# Designing a nanobody for an acidic patch on PhoU

Some protein surfaces offer a binder an obvious greasy pocket. This one does not. The target is PhoU, the phosphate-specific transport system accessory protein, from a Clostridia bacterium. The site is built from helices and a connecting loop, and much of it is acidic. Small nonpolar patches lie between the acids, with a lysine and a histidine at one edge. A binder has to answer the negative charge, cover the nonpolar patches, and fit its loops closely against the surface.

The binder is a nanobody of 113 residues. Sequence changes were tried one round at a time, each on the best design so far. Structures and outcomes alike are computed, not measured: each effect was judged by how favorably a structure prediction model rated the interface.

Target sequence: MELSRADARRMGGAYHVLSDIERVGDHAQNIAEYAQRCRTGTVVFSQEAIAELQQLTALVDEILDLSFSYYMKEIDLDLAAIEEKEEHIDELVAQFSANHVTRLNDNRCNAESGLIFSEILTDLERVADHAFNIAQAARNHR

Starting nanobody: DVQLVESGGGLVQPGGSLRLSCAASESIDPNAHMAWYRQGPGEQRELVAVIDSKGRAGYADSVKGRFTISRDNAKNMVYLLMSNLRPEDTAVYYCNRIGGQPWGQGTQVTVSS

Modelled complex:
Amino acid sequence: MELSRADARRMGGAYHVLSDIERVGDHAQNIAEYAQRCRTGTVVFSQEAIAELQQLTALVDEILDLSFSYYMKEIDLDLAAIEEKEEHIDELVAQFSANHVTRLNDNRCNAESGLIFSEILTDLERVADHAFNIAQAARNHR
Amino acid sequence: DVQLVESGGGLVQPGGSLRLSCAASESIDPNAHMAWYRQGPGEQRELVAVIDSKGRAGYADSVKGRFTISRDNAKNMVYLLMSNLRPEDTAVYYCNRIGGQPWGQGTQVTVSS
């Protein structure tokens, strides 16, 4: 019995994309839980930290929309543009992590809020990485 | 909140051209992808074109080769040059950053013989 090589590649590609989508959902759930803890007032971020998270979440929302639009063939664009956005998000995560360490060393953030900030950065970076993987899967059609 | 004002729509004959403009009330993030969307009567809003800060553009198949998106970051402006217009291009056109809110009022484009 012979499954065509093309059919096997398409099935494998779809499986990987579903895995990436599931992981995006997991990280989004984590971020939502952290947002609820902020609303209860036990987690407090400085104005600088809030601005950093706002900037980063806007970019992550953007790369998600671009990657899904590319995957669904709603637009035809150079995948390098999406890759560069993912790289820029990585650069900002590194910069905001360093800013965060400075704020902790200067006692401008309590320990619990600091841990939550770091976890949000990690989740956002991973969402961006999975978004790019989804777009990359579309280009790698066999 | 950034306000977006679309303009340049109108009534045009098939084969005609229009240039849409989008003015932002504040500086557009130079790293953001800006986009034009359109929504026909009773239809969902659909992505038409995107452009990054380096001028790299992407287009929907239905408009590729006929529409050109551009941006002027210094003026906080995004443009859509529409050429060889067809009746199916009739829609309200909106601009936004990808993933962005809120939406502007849009600008009506009507292509009718």

Numbering runs sequentially along each chain, so the nanobody numbers do not follow a standard antibody scheme.

In the starting model, the nanobody's first CDR loop reaches target Glu62, Lys85 and His88 through Asn31 and His33. The second CDR places Lys54 and Arg56 in salt bridges with target Glu84, while Tyr59 makes a backbone-to-backbone hydrogen bond with target Asp76. In the third, Arg97 forms a salt bridge with target Glu62, Ile98 packs against Glu62, Asp65 and Leu66, and the backbone of Gly99 hydrogen-bonds to Asp65. From the framework, Leu47 leans on target Ile75 and Lys64 pairs with Asp76.

1. The first round looked at lysine in place of Arg56 together with arginine in place of Gly99. The predicted call: binding is greatly reduced, so neither substitution was kept. Arg56 had packed on target Ala81 and paired with Glu84, and Gly99 had offered its backbone to Asp65. With both changes, the model no longer settled on a trustworthy placement. Lysine keeps the positive charge at 56, so the bulk of arginine at 99 may be the larger problem, but the pair cannot be separated here.

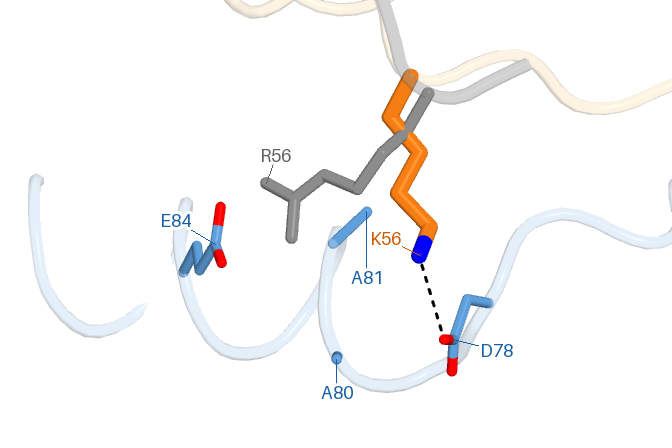
Lysine in place of Arg56, with the old side chain in gray, the new one in orange and target residues Asp78, Ala80, Ala81 and Glu84 in blue. Each close-up shows one of several predicted models, with close polar atoms joined by dashes; a bond that most other predictions lack is treated as absent in the text.

2. What valine in place of Ala57 does, basically, is weaken predicted binding by a wide margin. The best design so far remained the starting one. Ala57 sits in the second CDR and made only slight contact with target Asp76. With valine there, the model gave no reliable pose, so there are no new contacts to read. Valine is larger than alanine, and a likely explanation is that this part of the loop has little room to spare.

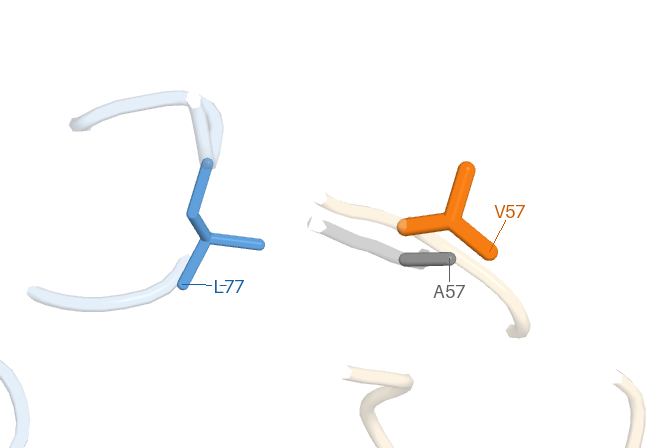
Valine in place of Ala57, shown near target Leu77.

3. With leucine in place of Ala57, the overall complex was predicted to be much more loosely bound, and the substitution was dropped. The starting point was the same small alanine with its faint touch on target Asp76. Once again the model could not place the binder dependably. Leucine is bulkier still than valine, which fits the same inference about limited space.

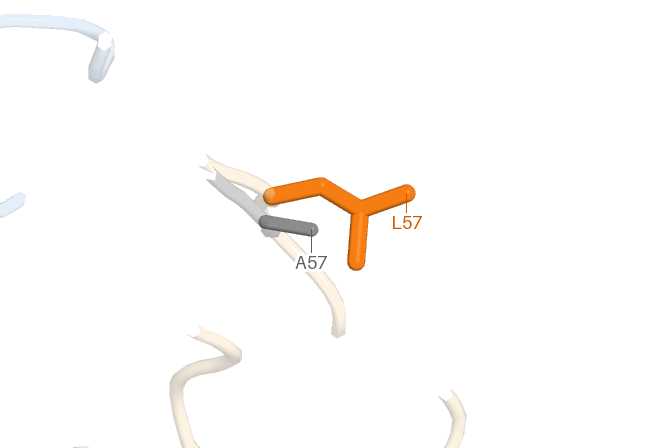
Leucine in place of Ala57, with no target residue close enough to be drawn.

4. Next came alanine in place of Gly99, in the third CDR. The change was predicted to help binding by a large margin, and it was carried forward. The glycine's backbone hydrogen bond to target Asp65 disappeared, as did the hydrogen bond from the side chain of His33 to Glu62. In their place, Ala99 packed against target Asp61. A small nonpolar side chain evidently fits here in the model, but these contacts alone do not explain so large a gain.

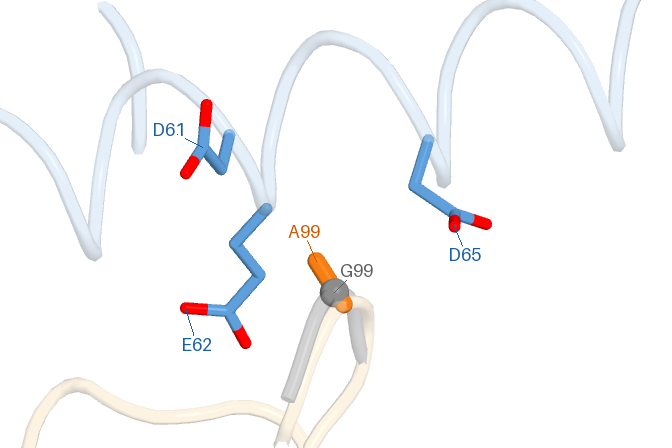
Alanine in place of Gly99, beside target Asp61, Glu62 and Asp65.

5. Here two neighbors in the second CDR were examined together: arginine in place of Gly58 and arginine in place of Tyr59. Predicted binding to the target was strongly diminished, and the design carrying Ala99 stayed in place. Gly58 had lightly touched target Ile75, Asp76 and Leu77, while Tyr59 held its backbone hydrogen bond with Asp76. No dependable pose survived the double change. Positive charge should suit the nearby acids, so the trouble may be fitting two large side chains at once, though this round cannot say which one mattered more.

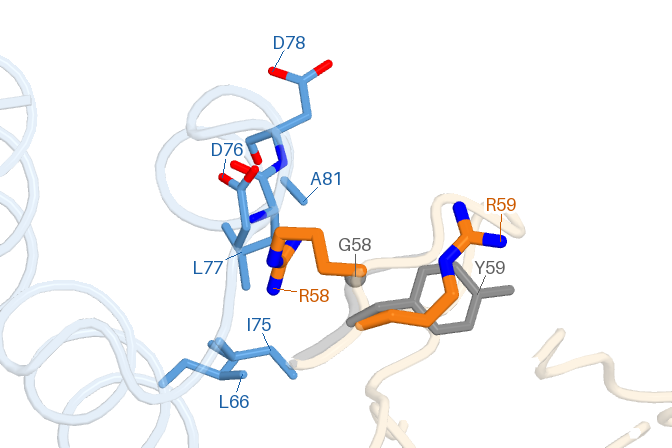
Arginines in place of Gly58 and Tyr59, laid onto the earlier pose near target Leu66, Ile75, Asp76, Leu77, Asp78 and Ala81.

6. This round looked at phenylalanine in place of Ala32, in the first CDR. The predicted call: it enhances binding, and it became part of the best design so far. Ala32 had only grazed target Glu62 and Lys85. Phe32 packed against Ala58, Leu59 and Glu62, while the salt bridge between the nanobody's Arg97 and target Glu62 was lost. The likely reason for the net gain is that a large aromatic ring covers nonpolar surface that alanine was too small to reach.

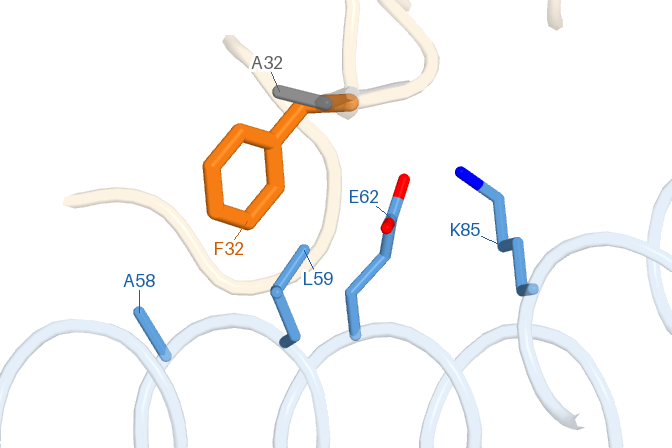
Phenylalanine in place of Ala32, near target Ala58, Leu59, Glu62 and Lys85.

7. What proline in place of Gly55 and valine in place of Ile98 do together, basically, is boost predicted binding. Both were carried forward. Residue 55, in the second CDR, had no lasting contact with the target before or after. Val98, in the third, packed on the same Glu62, Asp65 and Leu66 that Ile98 had covered. Elsewhere, the side chain of Asn31 lost its hydrogen bond to target His88. The contacts do not explain the improvement, and the two substitutions cannot be credited separately.

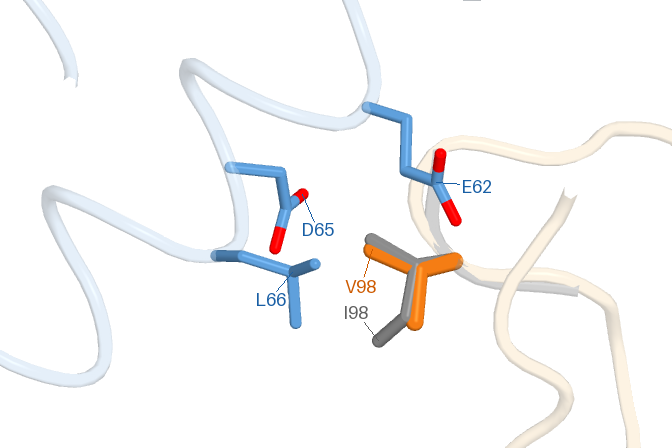
Valine in place of Ile98, against target Glu62, Asp65 and Leu66.

8. With glutamate in place of Arg97, the overall complex was predicted to be more loosely bound, and the arginine stayed. By this point Arg97 no longer had its salt bridge and only brushed target Ala58. Glu97 made no lasting contact at all. The losses in direct contact are small, so charge is the more plausible reason: a negative side chain was placed near a surface rich in acids.

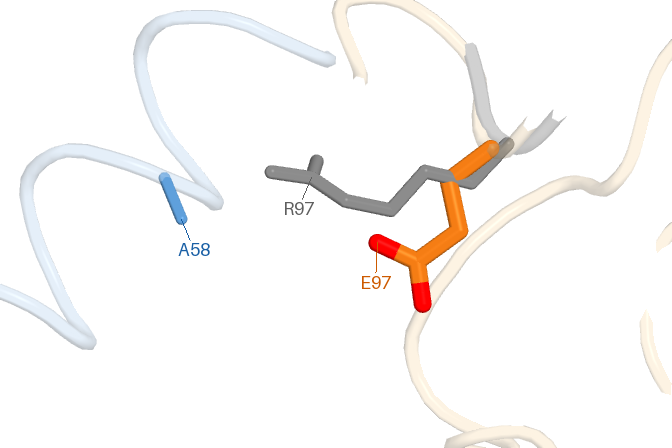
Glutamate in place of Arg97, near target Ala58.

9. The next substitution was threonine in place of Gly58. It was predicted to hurt binding badly, and the glycine was retained. Gly58 had made faint contacts with target Ile75, Asp76 and Leu77, and Thr58 packed more firmly on Asp76 and Leu77. Yet the neighboring Tyr59 lost its backbone-to-backbone hydrogen bond with Asp76. The added bulk probably disturbed that close backbone approach, at a cost greater than the new packing could repay.

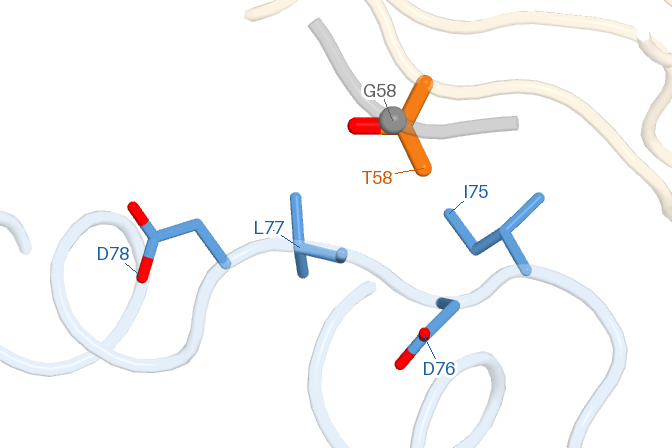
Threonine in place of Gly58, near target Ile75, Asp76, Leu77 and Asp78.

10. Here glycine in place of Asp52 was examined, again in the second CDR. Predicted binding was diminished by it, and Asp52 stayed. The aspartate itself had only skimmed target Ala81, and Gly52 touched nothing steadily. Some contacts were gained: His33 to Glu62, Val50 to Leu77, and Arg56 to Asp78. But His33 lost both its hydrogen bond to Lys85 and its packing there. Removing the polar, charged side chain may have unsettled this arrangement, an effect that reaches beyond residue 52's own contacts.

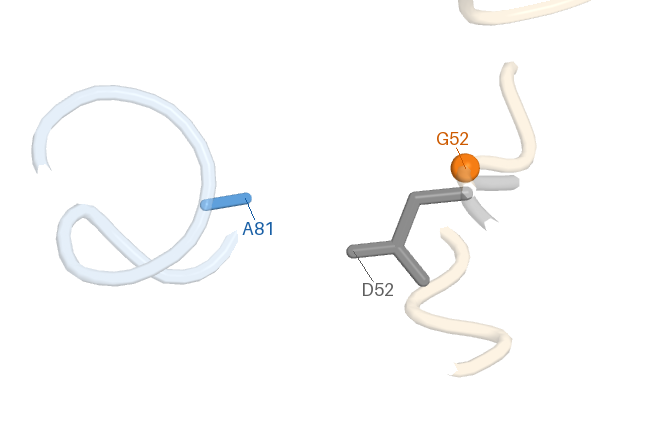
Glycine in place of Asp52, near target Ala81.

11. This round looked at threonine in place of Asn31, in the first CDR. The predicted call: it does nothing clear to binding, so the asparagine was kept. Asn31 had packed on target His88 while its backbone hydrogen-bonded to Lys85. Thr31 gave up the packing but kept the backbone bond. That suggests the side chain's contact with His88 adds little in this setting.

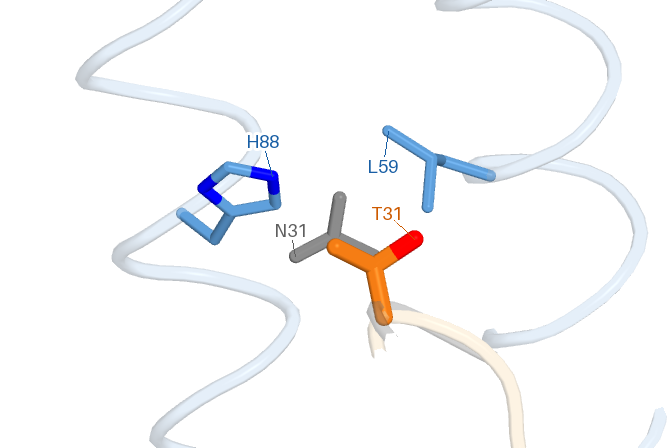
Threonine in place of Asn31, near target Leu59 and His88.

12. What serine in place of Asp52 does, basically, is reduce predicted binding severely. Asp52 was retained. The binder shifted on the target, and Ser52 ended up lightly touching Glu125 instead of Ala81. His33 lost its hydrogen bond to Lys85, and Arg56 lost its packing on Ala81. Serine is polar but uncharged, so the aspartate's negative charge may help keep the original arrangement in place.

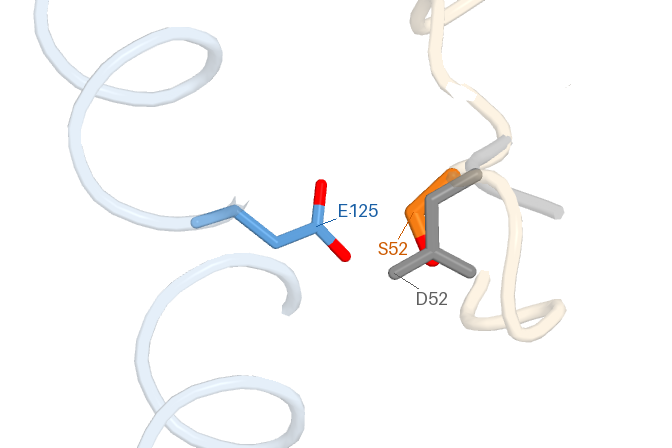
Serine in place of Asp52, with the old binder laid onto the new pose near target Glu125.

13. With histidine in place of both Val98 and Ala99, the overall complex was predicted to be more loosely bound, and neither was adopted. His98 still packed on target Glu62, Asp65 and Leu66. At 99, however, alanine's packing on Asp61 gave way to faint contacts with Asp61, Glu62 and Asp65. The larger ring may fit less well at 99, though the two histidines were not tested apart.

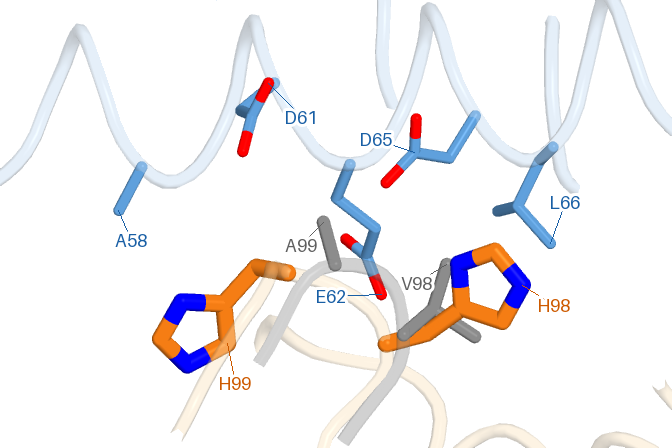
Histidines in place of Val98 and Ala99, near target Ala58, Asp61, Glu62, Asp65 and Leu66.

14. Aspartate in place of Asn31 came next. The change was predicted to be about neutral for binding, and the asparagine remained. Asp31 kept the backbone hydrogen bond to target Lys85 and the packing on His88, and its side chain added a hydrogen bond to His88. Even that extra polar contact brought no clear benefit, which again points to a modest role for this side chain.

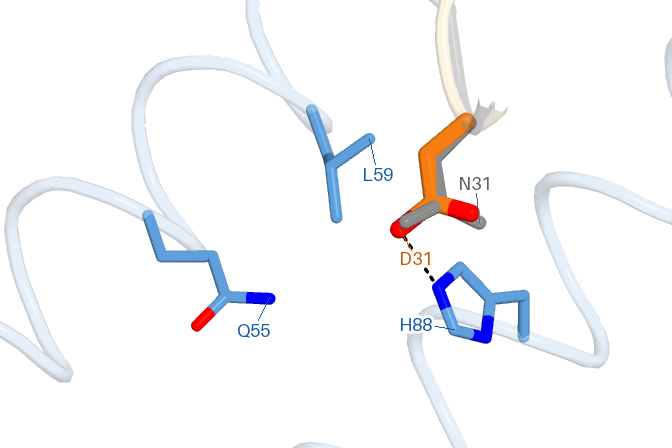
Aspartate in place of Asn31, near target Gln55, Leu59 and His88.

15. Here proline in place of Val98 was examined. Predicted binding to the target was essentially unaffected by it, and valine stayed. Pro98 packed on the same three target residues, Glu62, Asp65 and Leu66. Both side chains are compact and nonpolar, which probably explains why the exchange made so little difference.

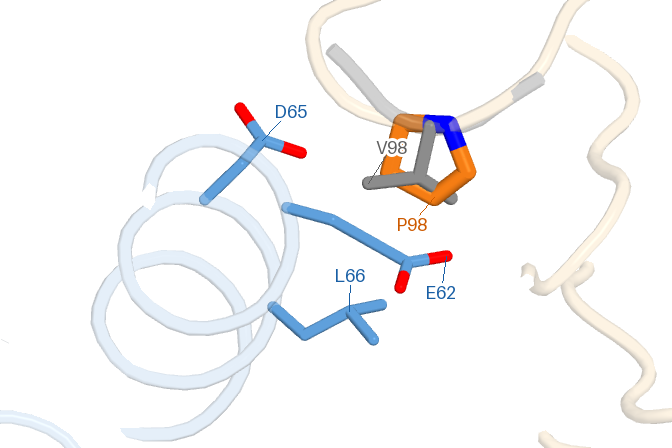
Proline in place of Val98, against target Glu62, Asp65 and Leu66.

16. The last round looked at methionine in place of Tyr59. The predicted call: binding stays about as it was, and the tyrosine was kept. Met59 preserved the backbone-to-backbone hydrogen bond with target Asp76. Since an aromatic side chain could be exchanged for a flexible nonpolar one without clear effect, the backbone contact seems to matter more here than the tyrosine ring.

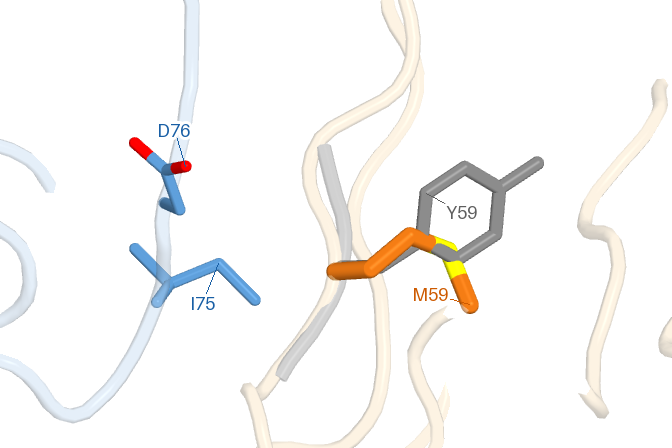
Methionine in place of Tyr59, near target Ile75 and Asp76.

The best design overall carries four substitutions: phenylalanine at 32, proline at 55, valine at 98 and alanine at 99. It is predicted to bind far better than the starting nanobody.

Final nanobody: DVQLVESGGGLVQPGGSLRLSCAASESIDPNFHMAWYRQGPGEQRELVAVIDSKPRAGYADSVKGRFTISRDNAKNMVYLLMSNLRPEDTAVYYCNRVAGQPWGQGTQVTVSS

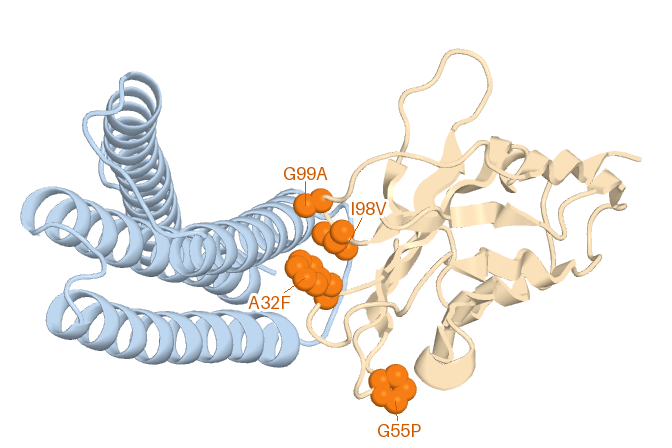
The whole final complex, with the target in pale blue, the nanobody in pale orange and the side chains that differ from the start as orange spheres.

What does this target want from a binder? The predictions favor a large aromatic at nanobody position 32, where it can cover target Ala58 and Leu59 beside Glu62. Position 98 suits a compact nonpolar residue against Glu62, Asp65 and Leu66. Position 99 favors alanine; larger residues there appeared only in poorer double changes, so the case against them is suggestive.

The second CDR needs a close fit. Small residues are favored at 57 and 58, where added bulk was costly, and the backbone of residue 59 should stay free to bond with Asp76. Asp52 is worth keeping even though it hardly contacts the target, since both replacements disrupted His33's contact with Lys85. Proline at 55 is reasonable to keep, but its own contribution is unknown.

Positive charge suits the acidic surface: Lys54 and Arg56 pair with Glu84, and Lys64 with Asp76, although none of the three was tested alone. A negative charge at 97 is best avoided. Position 31 is more forgiving, provided its backbone still reaches Lys85.